Minibinder edits against an alphaproteobacterial DNA methyltransferase

The target was the constitutive methylated-DNA–protein-cysteine methyltransferase of an alphaproteobacterium, possibly one domain of it. Enzymes of this family repair alkylated DNA by moving the alkyl group onto one of their own cysteines.

Target sequence: MNLDKTNIFGSIRTPIGIISVQEKNKKILSLNWTNRIIEPSTPLLIKTLLKIKNYFEKKKDICSIPIKLDKTDAQIKILLAIMNIPIGRFTTYGKLAKQLNTHPRFVGYTCSINPLPLIIPCHRILSVDKKIGGYSCGKGKETKLWLLKHEKIYL

The binder was a 90-residue helical minibinder.

Starting sequence: MSSLSEEGFDIFFDLVLEIFDKYPEEEPQADFIGLFKALGKHHIKVDPNMTAEEYKEVAKEVKEKAKKLGLSPKEFMEKLIEEGRKILKQ

Predicted complex (target, then binder):
Amino acid sequence: MNLDKTNIFGSIRTPIGIISVQEKNKKILSLNWTNRIIEPSTPLLIKTLLKIKNYFEKKKDICSIPIKLDKTDAQIKILLAIMNIPIGRFTTYGKLAKQLNTHPRFVGYTCSINPLPLIIPCHRILSVDKKIGGYSCGKGKETKLWLLKHEKIYL
Amino acid sequence: MSSLSEEGFDIFFDLVLEIFDKYPEEEPQADFIGLFKALGKHHIKVDPNMTAEEYKEVAKEVKEKAKKLGLSPKEFMEKLIEEGRKILKQ
Repeated sequence: MNLDKTNIFGSIRTPIGIISVQEKNKKILSLNWTNRIIEPSTPLLIKTLLKIKNYFEKKKDICSIPIKLDKTDAQIKILLAIMNIPIGRFTTYGKLAKQLNTHPRFVGYTCSINPLPLIIPCHRILSVDKKIGGYSCGKGKETKLWLLKHEKIYL
Repeated sequence: MSSLSEEGFDIFFDLVLEIFDKYPEEEPQADFIGLFKALGKHHIKVDPNMTAEEYKEVAKEVKEKAKKLGLSPKEFMEKLIEEGRKILKQ
């Protein structure tokens, strides 16, 4: 009886906590906070965690990671658009909603269910007047503020 | 105006948007974070790692819970949204 090896994890210490990523079928599916150190055991996990490390240490954007999103087509459209916002840049829920012909609250909802924070940089979406808005990950708004300051986006 | 109901978990979300139209659009993500916390207090979990099908099951759970409370799904969702706004604004 073979063990199921389709769900594999790796983690790394970062300034915002221990970050765990999940691989399945050679795609990255999720990024979550954890208390556990897990050595990456696949080339994809090693590469992904190195890119996360370089974001924190060298301010390099996290890109070219094969991902799988199990969301609706409308949600995927929003998440992929967020993925294109470069490090050091931001937009607002309203502006992104207008660009994508959708509702600002649907953008906000989609951010709240982002399975891949950092890789899909929903922290780069702000409320109007450069207010921080919500954040569902890490320590919430504290983590979002840290990431924005790291990218030199001052509110 | 395009309909979000065509994308699968559409009846639940259309209802939520209809109710949220009563409130200012100041913090769209925070509003949903608050709603999800309120849902959790009623033992209806929403998690970023859920599949699209699992989010459809959230809508069924809301309807079932509302029925048990003698409320329409809209009445129950209105209460949850008010609850969530209190949790997150305070």

The site was mixed in character. On the target, Tyr93, Phe106 and Tyr109 offered aromatic surface, and Arg105, Lys71 and Lys141 carried positive charge. Asp70 and Asp73 were acidic, while Gly108, Gly133 and Gly134 left little side chain to press against. The binder met this surface with its first two helices, the loop between them (residues 23 to 27), a later loop (residues 48 to 51) and the start of helix 3.

Structures and binding effects alike were computed with a model; nothing here was measured. In each paragraph, "the parent sequence" means the best design up to that point.

1. The first variant combined phenylalanine 13 to leucine, glutamine 29 to aspartate, aspartate 31 to leucine and phenylalanine 36 to methionine. In the parent sequence, Phe13 lay against the target's Phe106 and Tyr109, Gln29 hydrogen-bonded to Tyr93, Asp31 formed a salt bridge with Arg105, and Phe36 covered Tyr109 and Ile113. It was these four edits together that were evaluated, and the resulting binder was predicted to be a much looser one than the parent sequence, which was kept. The model gave no reliable pose, so the new contacts are unknown. One likely factor is that leucine 31 cannot pair with the charge on Arg105.

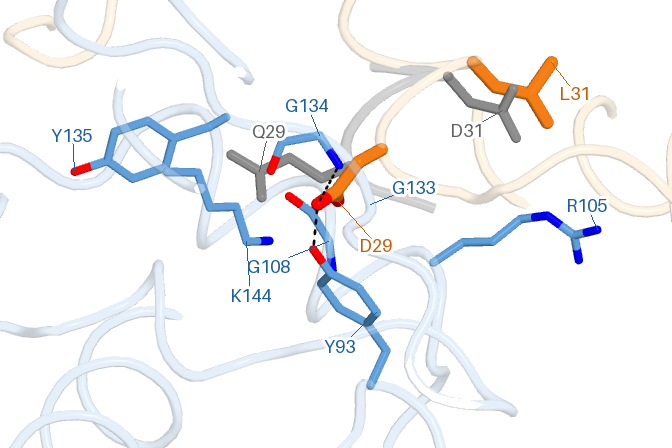
Close-up of glutamine 29 to aspartate and aspartate 31 to leucine (old side chains gray, new ones orange, target residues blue), with Tyr93, Arg105 and Gly134 among the target residues drawn. These views use one predicted model apiece and draw its polar contacts as dashes; only those that persist from model to model count as bonds in the text.

2. The next variant carried one edit, leucine 4 to glutamate, in the loop before helix 1. Leu4 had rested on the target's Phe106. In simulations of the complex, the glutamate variant was predicted to bind less favorably than the parent sequence, which stayed in place. Its pose could not be trusted, but a charged side chain is probably a poor substitute for a greasy one against an aromatic ring.

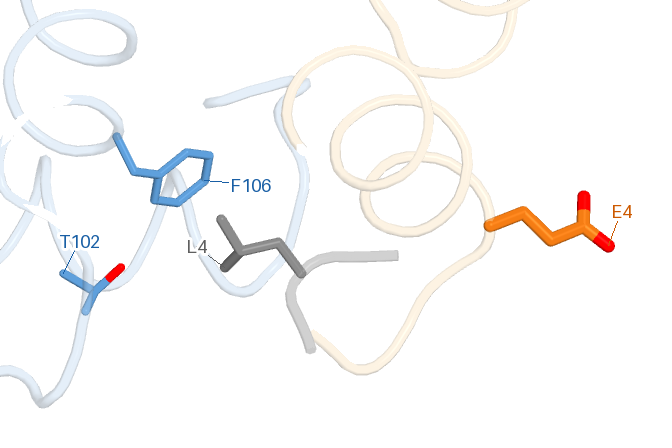
Close-up of leucine 4 to glutamate, laid onto the earlier design's pose, with the target's Thr102 and Phe106.

3. Glutamate 27 to aspartate was a single edit in the loop between helices 1 and 2, and it shortened an acidic side chain. Glu27 had formed a salt bridge with the target's Lys141. Re: aspartate 27 on this binder, it was predicted to bind the target more tightly, and the edit was carried forward. The Asp27 side chain now hydrogen-bonded to the backbone of Gly134 and packed against Gly133, while the binder's Gln29 gained a hydrogen bond to Ser136. The shorter acid probably suited the close approach to the two glycines.

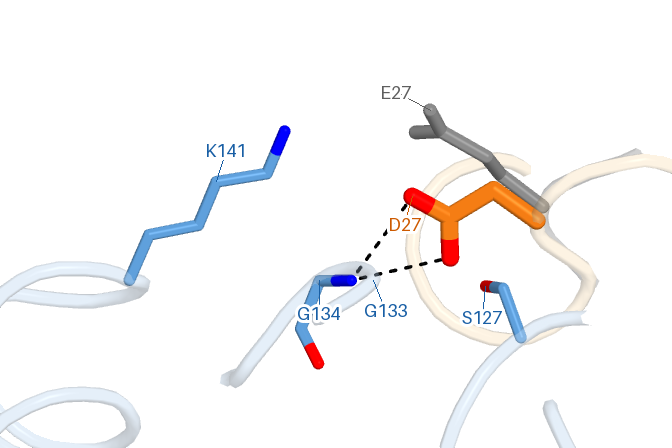
Close-up of glutamate 27 to aspartate, with the target's Ser127, Gly133, Gly134 and Lys141.

4. Four edits came together: phenylalanine 13 to tyrosine, tyrosine 23 to glycine, glutamate 25 to serine and glutamine 29 to isoleucine. Phe13 sat on Phe106 and Tyr109, Tyr23 made a backbone hydrogen bond to Arg105, and Glu25 held Arg105 in a salt bridge. Gln29 had a broad set of contacts, including hydrogen bonds to Tyr93 and Ser136. What was modeled was the full set, and it appeared to impair binding severely, so none of it was kept. No dependable pose emerged. Serine 25 has no charge to offer Arg105, which may be part of the cause.

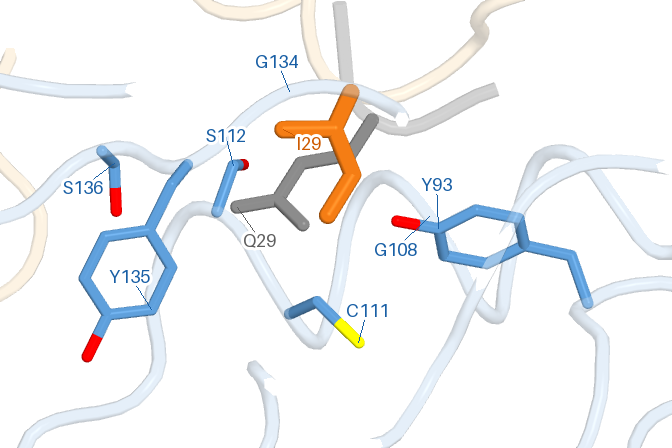
Close-up of glutamine 29 to isoleucine, with target residues including Tyr93, Cys111, Gly134 and Ser136.

5. This variant joined phenylalanine 9 to tryptophan, phenylalanine 20 to methionine, aspartate 21 to asparagine and glutamate 25 to arginine. Phe9 only grazed the target's Thr72, Phe20 packed against Arg105 and made a backbone hydrogen bond to it, Asp21 came near His103 and Arg105, and Glu25 formed its salt bridge with Arg105. With these edits, the binder was predicted to grip the target worse, and the parent sequence stood. Trp9 reached Phe106, Met20 kept both of its contacts and Asn21 hydrogen-bonded to Arg105, but Arg25 scarcely met Arg105. Repulsion between those two positive charges is a plausible reason.

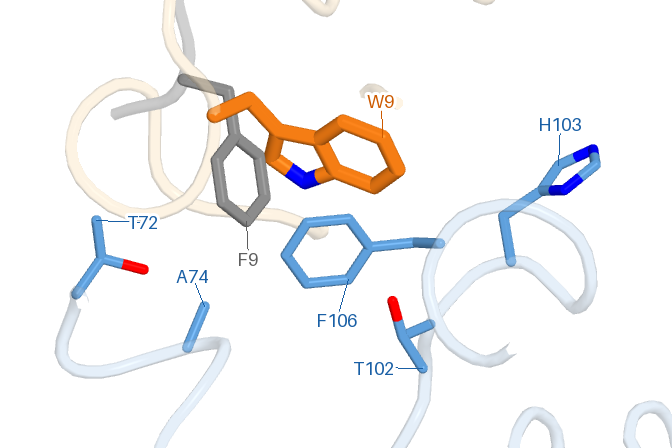
Close-up of phenylalanine 9 to tryptophan, with target residues including Thr72, His103 and Phe106.

6. Leucine 17 to valine, phenylalanine 20 to leucine, glutamine 29 to valine and tyrosine 55 to glutamate were combined. Leu17 and Phe20 both lay on Arg105, Gln29 hydrogen-bonded to Tyr93, Ser136 and nearby backbone, and Tyr55, in helix 3, had only slight contact with Tyr109. It was this combination that was evaluated, and the resulting binder was predicted to be tighter than the parent sequence; all four edits were carried forward. Val29 lost the hydrogen bonds but still packed on Tyr93, Gly108 and Gly134. Val17 touched His103 as well as Arg105, and Leu20 kept its predecessor's contacts. Glu55 hydrogen-bonded to Gln75 and Tyr109, a likely contribution, though the edits were not separated.

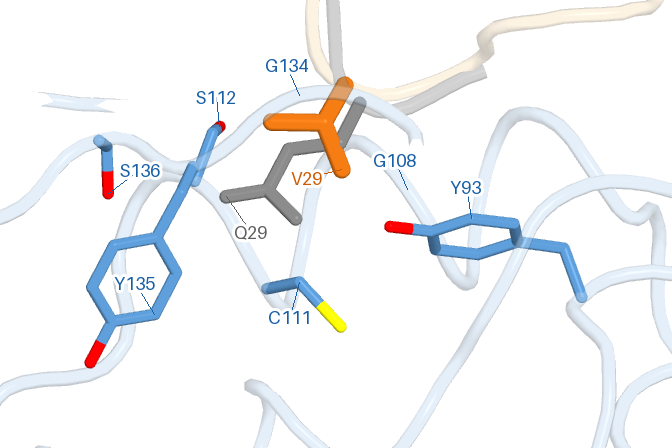
Close-up of glutamine 29 to valine, with target residues including Tyr93, Gly108, Gly134 and Ser136.

7. The edits here were leucine 4 to alanine, phenylalanine 13 to tyrosine, glutamate 25 to asparagine and threonine 51 to glutamate. Leu4 touched Phe106, Phe13 spanned Arg105, Phe106 and Tyr109, Glu25 packed on Pro104 and Arg105, and Thr51 sat against Asp70. In simulations of the complex, the variant was predicted to bind far less favorably than the parent sequence, which was retained. With no confident structure, the new contacts cannot be described. Glutamate 51 would bring a second negative charge to Asp70, a probable handicap.

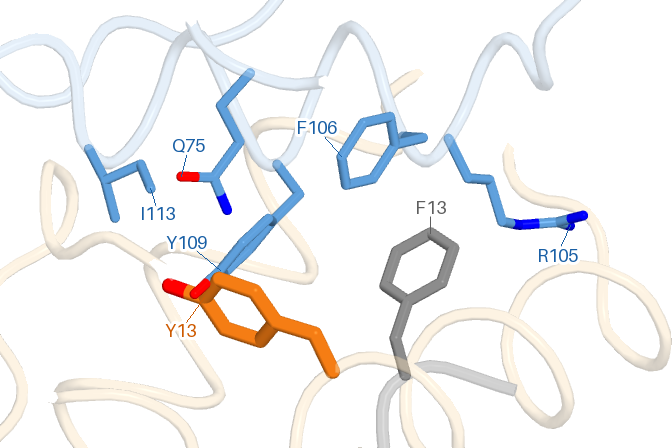
Close-up of phenylalanine 13 to tyrosine, laid onto the earlier design's pose, with target residues including Arg105, Phe106 and Tyr109.

8. Valine 29 to alanine was tested alone in helix 2. Val29 packed on the target's Tyr93, Gly108 and Gly134. Re: alanine 29 on this binder, it was predicted to bind the target more loosely, so valine remained. Ala29 met the same three residues, but the salt bridge between the binder's Asp27 and Lys141 was lost. The smaller side chain probably filled the space less well.

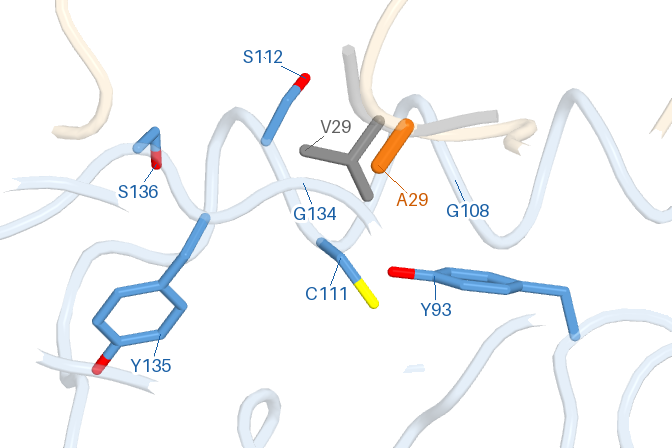
Close-up of valine 29 to alanine, with target residues including Tyr93, Gly108 and Gly134.

9. Serine 3 to tryptophan, methionine 50 to asparagine, threonine 51 to tyrosine and alanine 52 to tryptophan were made together. Ser3 hardly met Ala74, Met50 made a backbone hydrogen bond to Lys71, Thr51 lay on Asp70, and Ala52 packed on Lys71 while its backbone hydrogen-bonded to that of Asp70. What was modeled was all four edits, and they appeared to impair binding greatly; the parent sequence was unchanged. The model could not place the variant reliably. Tryptophan is far larger than alanine, and position 52 may have had no room for it.

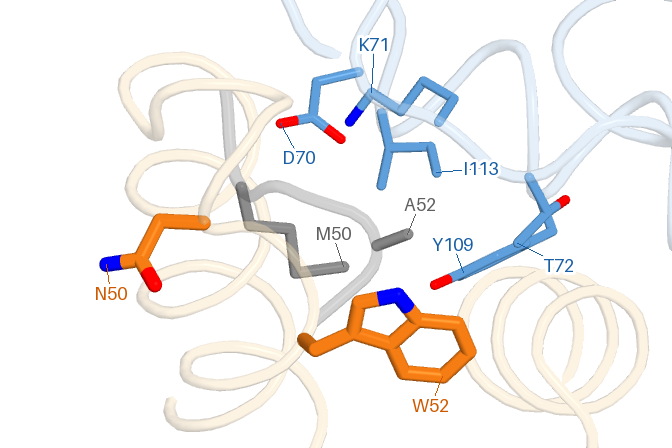
Close-up of methionine 50 to asparagine and alanine 52 to tryptophan, laid onto the earlier design's pose, with target residues including Asp70, Lys71 and Ile113.

10. The edits were phenylalanine 13 to serine, aspartate 21 to asparagine, alanine 52 to glycine and glutamate 55 to glutamine. Phe13 covered Arg105, Phe106 and Tyr109, Asp21 formed a salt bridge with Arg105, Ala52 packed on Lys71, and Glu55 hydrogen-bonded to Gln75 and Tyr109. With this set, the binder was predicted to grip the target worse, and nothing was kept. Ser13 touched only Phe106, Asn21 turned to His103, Gly52 kept just its backbone bond to Asp70, and Gln55 kept its hydrogen bonds. A small polar serine was probably a weak partner for the aromatic rings.

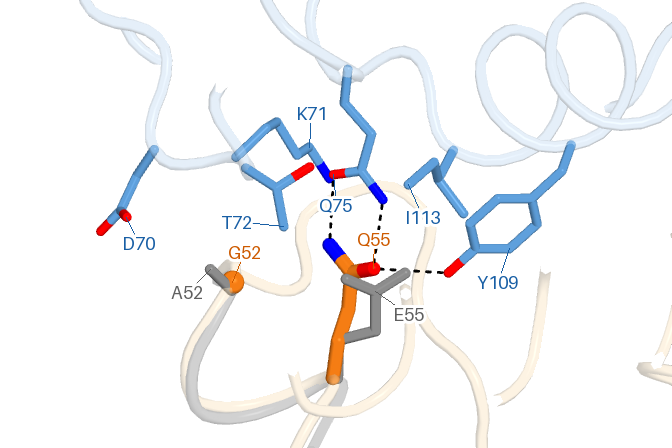
Close-up of glutamate 55 to glutamine and alanine 52 to glycine, with target residues including Asp70, Lys71, Gln75 and Tyr109.

11. Glutamate 25 to lysine reversed the charge of one loop residue. Glu25 packed on the target's Pro104 and Arg105. It was this edit alone that was evaluated, and the resulting binder was predicted to be much looser than the parent sequence, which stayed. Lys25 held no lasting contact with the target. Repulsion from Arg105 is the likely reason.

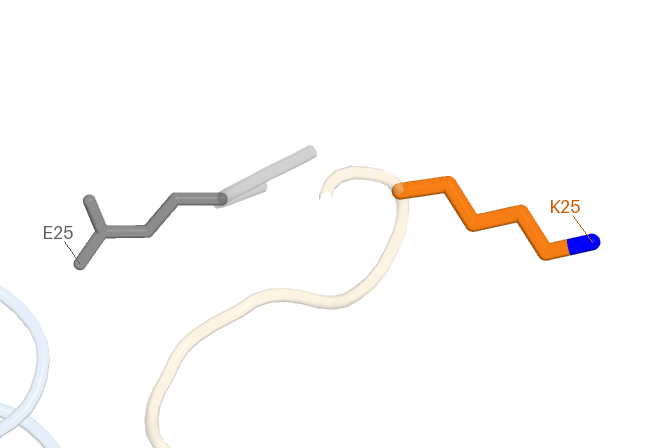
Close-up of glutamate 25 to lysine, with the old binder laid onto the new pose and no target residue near enough to be drawn.

12. Threonine 51 to tryptophan was another lone edit, in the loop leading into helix 3. Thr51 sat against the target's Asp70. In simulations of the complex, the tryptophan variant was predicted to bind far less favorably than the parent sequence, and threonine was retained. The modeled pose was too uncertain to read. The much bulkier side chain may not have fitted beside Asp70.

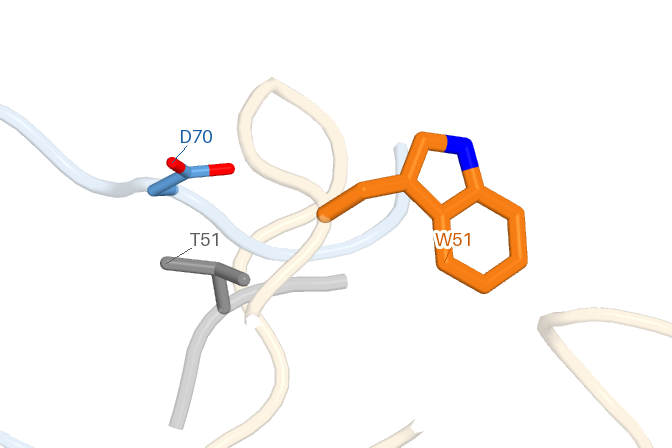
Close-up of threonine 51 to tryptophan, laid onto the earlier design's pose, with the target's Asp70.

13. This variant brought together glutamate 25 to tyrosine, asparagine 49 to methionine, threonine 51 to tyrosine and glutamate 55 to tryptophan. Glu25 packed on Pro104 and Arg105, Asn49 hydrogen-bonded to the target's Asn32, Thr51 touched Asp70, and Glu55 hydrogen-bonded to Gln75 and Tyr109. Re: these four edits on this binder, they were predicted to loosen binding greatly, and the parent sequence was kept. No trustworthy pose was obtained. Methionine 49 could not replace the side-chain hydrogen bond to Asn32, one possible cause among several.

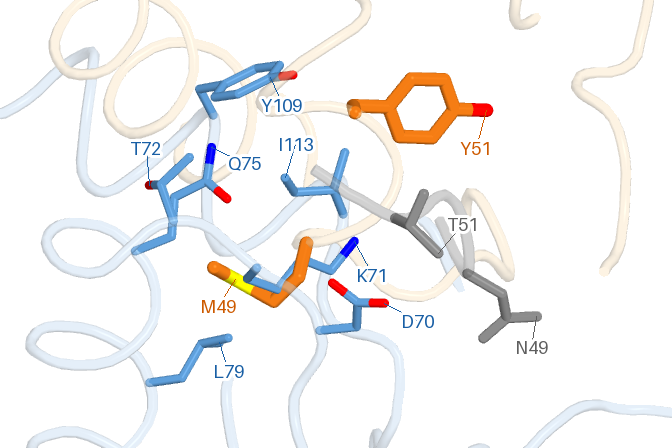
Close-up of asparagine 49 to methionine and threonine 51 to tyrosine, laid onto the earlier design's pose, with target residues including Asp70, Lys71 and Ile113.

14. Proline 28 to glutamine, phenylalanine 32 to serine, asparagine 49 to aspartate and glutamate 55 to glycine were combined. Pro28 lay on Tyr93, Phe32 on Arg105 and Tyr109, Asn49 hydrogen-bonded to Asn32, and Glu55 to Gln75 and Tyr109. What was modeled was the whole set, and it appeared to impair binding heavily, so the parent sequence carried on. The new contacts could not be resolved. Serine 32 is too small and polar to replace phenylalanine's broad greasy surface, which probably mattered.

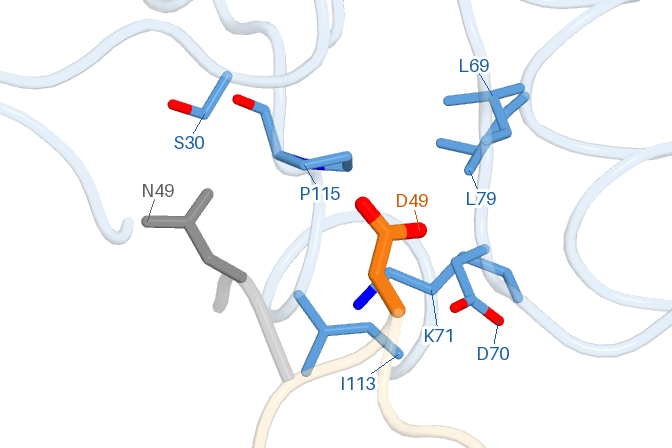
Close-up of asparagine 49 to aspartate, laid onto the earlier design's pose, with target residues including Ser30, Asp70, Lys71 and Ile113.

15. The edits were methionine 1 to serine, valine 29 to tyrosine, phenylalanine 32 to tyrosine and methionine 50 to glutamate. Met1 touched Thr102, Val29 packed on Tyr93, Gly108 and Gly134, Phe32 lay on Arg105 and Tyr109, and Met50 made its backbone hydrogen bond to Lys71. With these edits, the binder was predicted to grip the target far worse, and none was adopted. Its structure remained unclear. Tyrosine 29 may have been too bulky for the space valine occupied.

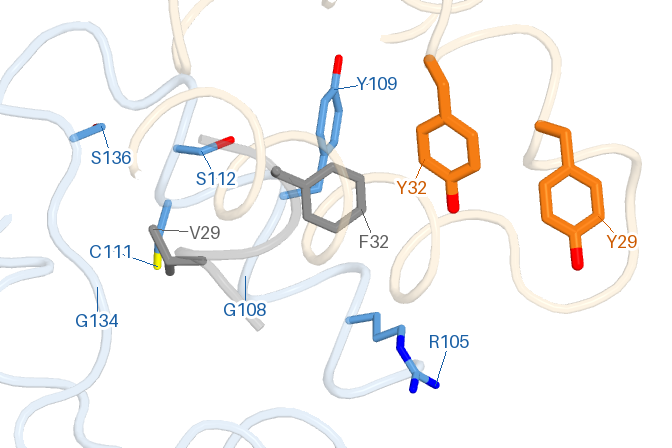
Close-up of valine 29 to tyrosine and phenylalanine 32 to tyrosine, laid onto the earlier design's pose, with target residues including Arg105, Gly108, Tyr109 and Gly134.

16. Serine 5 to tyrosine, phenylalanine 13 to alanine, aspartate 14 to methionine and lysine 86 to glutamate were made together. Phe13 packed on Arg105, Phe106 and Tyr109; the other three had no steady contact with the target. It was this group that was evaluated, and the resulting binder was predicted to be tighter than the parent sequence, so all four edits were carried forward. Tyr5 packed on Ala74 and Phe106 and hydrogen-bonded to Thr102, Met14 packed on Phe106, and Ala13 kept Phe106 and Tyr109. Glu86 still touched nothing. The salt bridge from Asp21 to Arg105 was lost, and Glu7 now sat near the like-charged Asp73. The added contacts on Phe106 probably outweighed these costs, though no single edit was isolated.

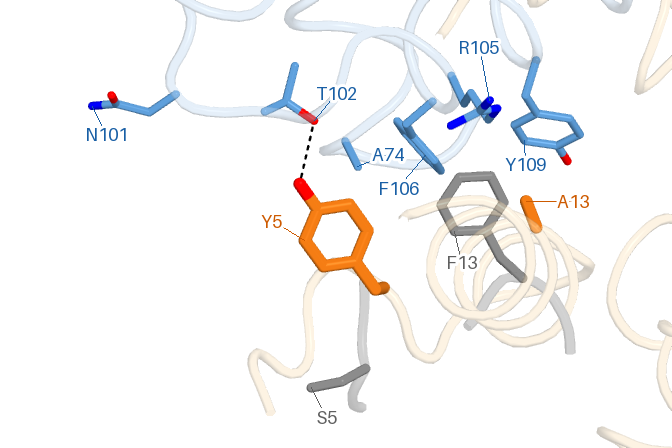
Close-up of phenylalanine 13 to alanine and serine 5 to tyrosine, with target residues including Ala74, Thr102, Phe106 and Tyr109.

17. The variant joined glutamate 7 to leucine, leucine 20 to alanine, aspartate 21 to tyrosine and tyrosine 23 to methionine. Glu7 packed on Thr72 close to Asp73, Leu20 packed on Arg105, Asp21 barely met Arg105, and the backbones of Leu20 and Tyr23 each hydrogen-bonded to Arg105. In simulations of the complex, the variant was predicted to bind far less favorably than the parent sequence, which was retained. Leu7 found no steady contact, Ala20 still packed on Arg105, and Tyr21 and Met23 made only marginal contacts. Both backbone hydrogen bonds disappeared, a likely part of the loss.

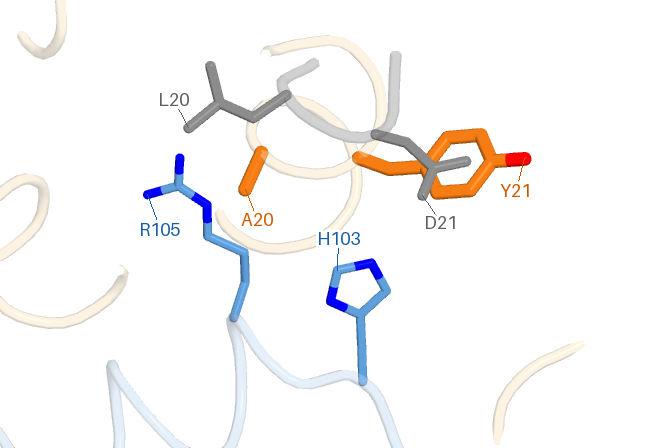
Close-up of leucine 20 to alanine and aspartate 21 to tyrosine, with the target's His103 and Arg105.

The best design overall was therefore the parent sequence left by variant 16, predicted to bind far more tightly than the starting sequence.

Final sequence: MSSLYEEGFDIFAMLVVEILDKYPEEDPVADFIGLFKALGKHHIKVDPNMTAEEEKEVAKEVKEKAKKLGLSPKEFMEKLIEEGREILKQ

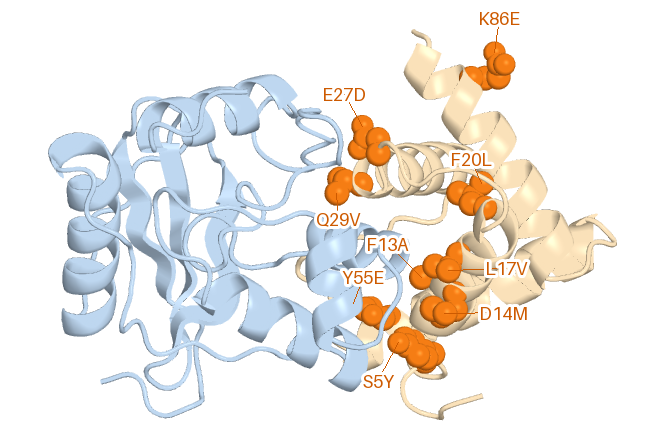
The whole final complex, with the target pale blue, the binder pale orange and the side chains that differ from the start shown as orange spheres.

What this target wants from a binder

The predictions favored an acid at position 25, facing the target's Arg105. Lysine there was heavily penalized on its own, and serine, arginine, asparagine and tyrosine appeared only in losing groups. At position 27, aspartate was favored over glutamate in a direct comparison; in the final model it reached both Gly134 and Lys141. Position 29 called for a compact greasy side chain: valine was favored over alanine directly, while larger tyrosine and isoleucine failed only in company.

Around Phe106, greasy and aromatic contacts looked useful. Leucine 4 was favored over glutamate, and tyrosine 5 and methionine 14 arrived in a winning group. Alanine 13 came with them, so its own effect is unknown. Phenylalanine 32 is best left in place, since serine and tyrosine both appeared in losing sets.

Near Asp70, threonine 51 should stay: tryptophan alone was strongly disfavored, and tyrosine and glutamate fared no better in groups. Glutamate 55, facing Lys71 and Gln75 in the final model, is a reasonable but unisolated choice. Above all, the predictions advised against positive charge beside Arg105 and bulk at position 51.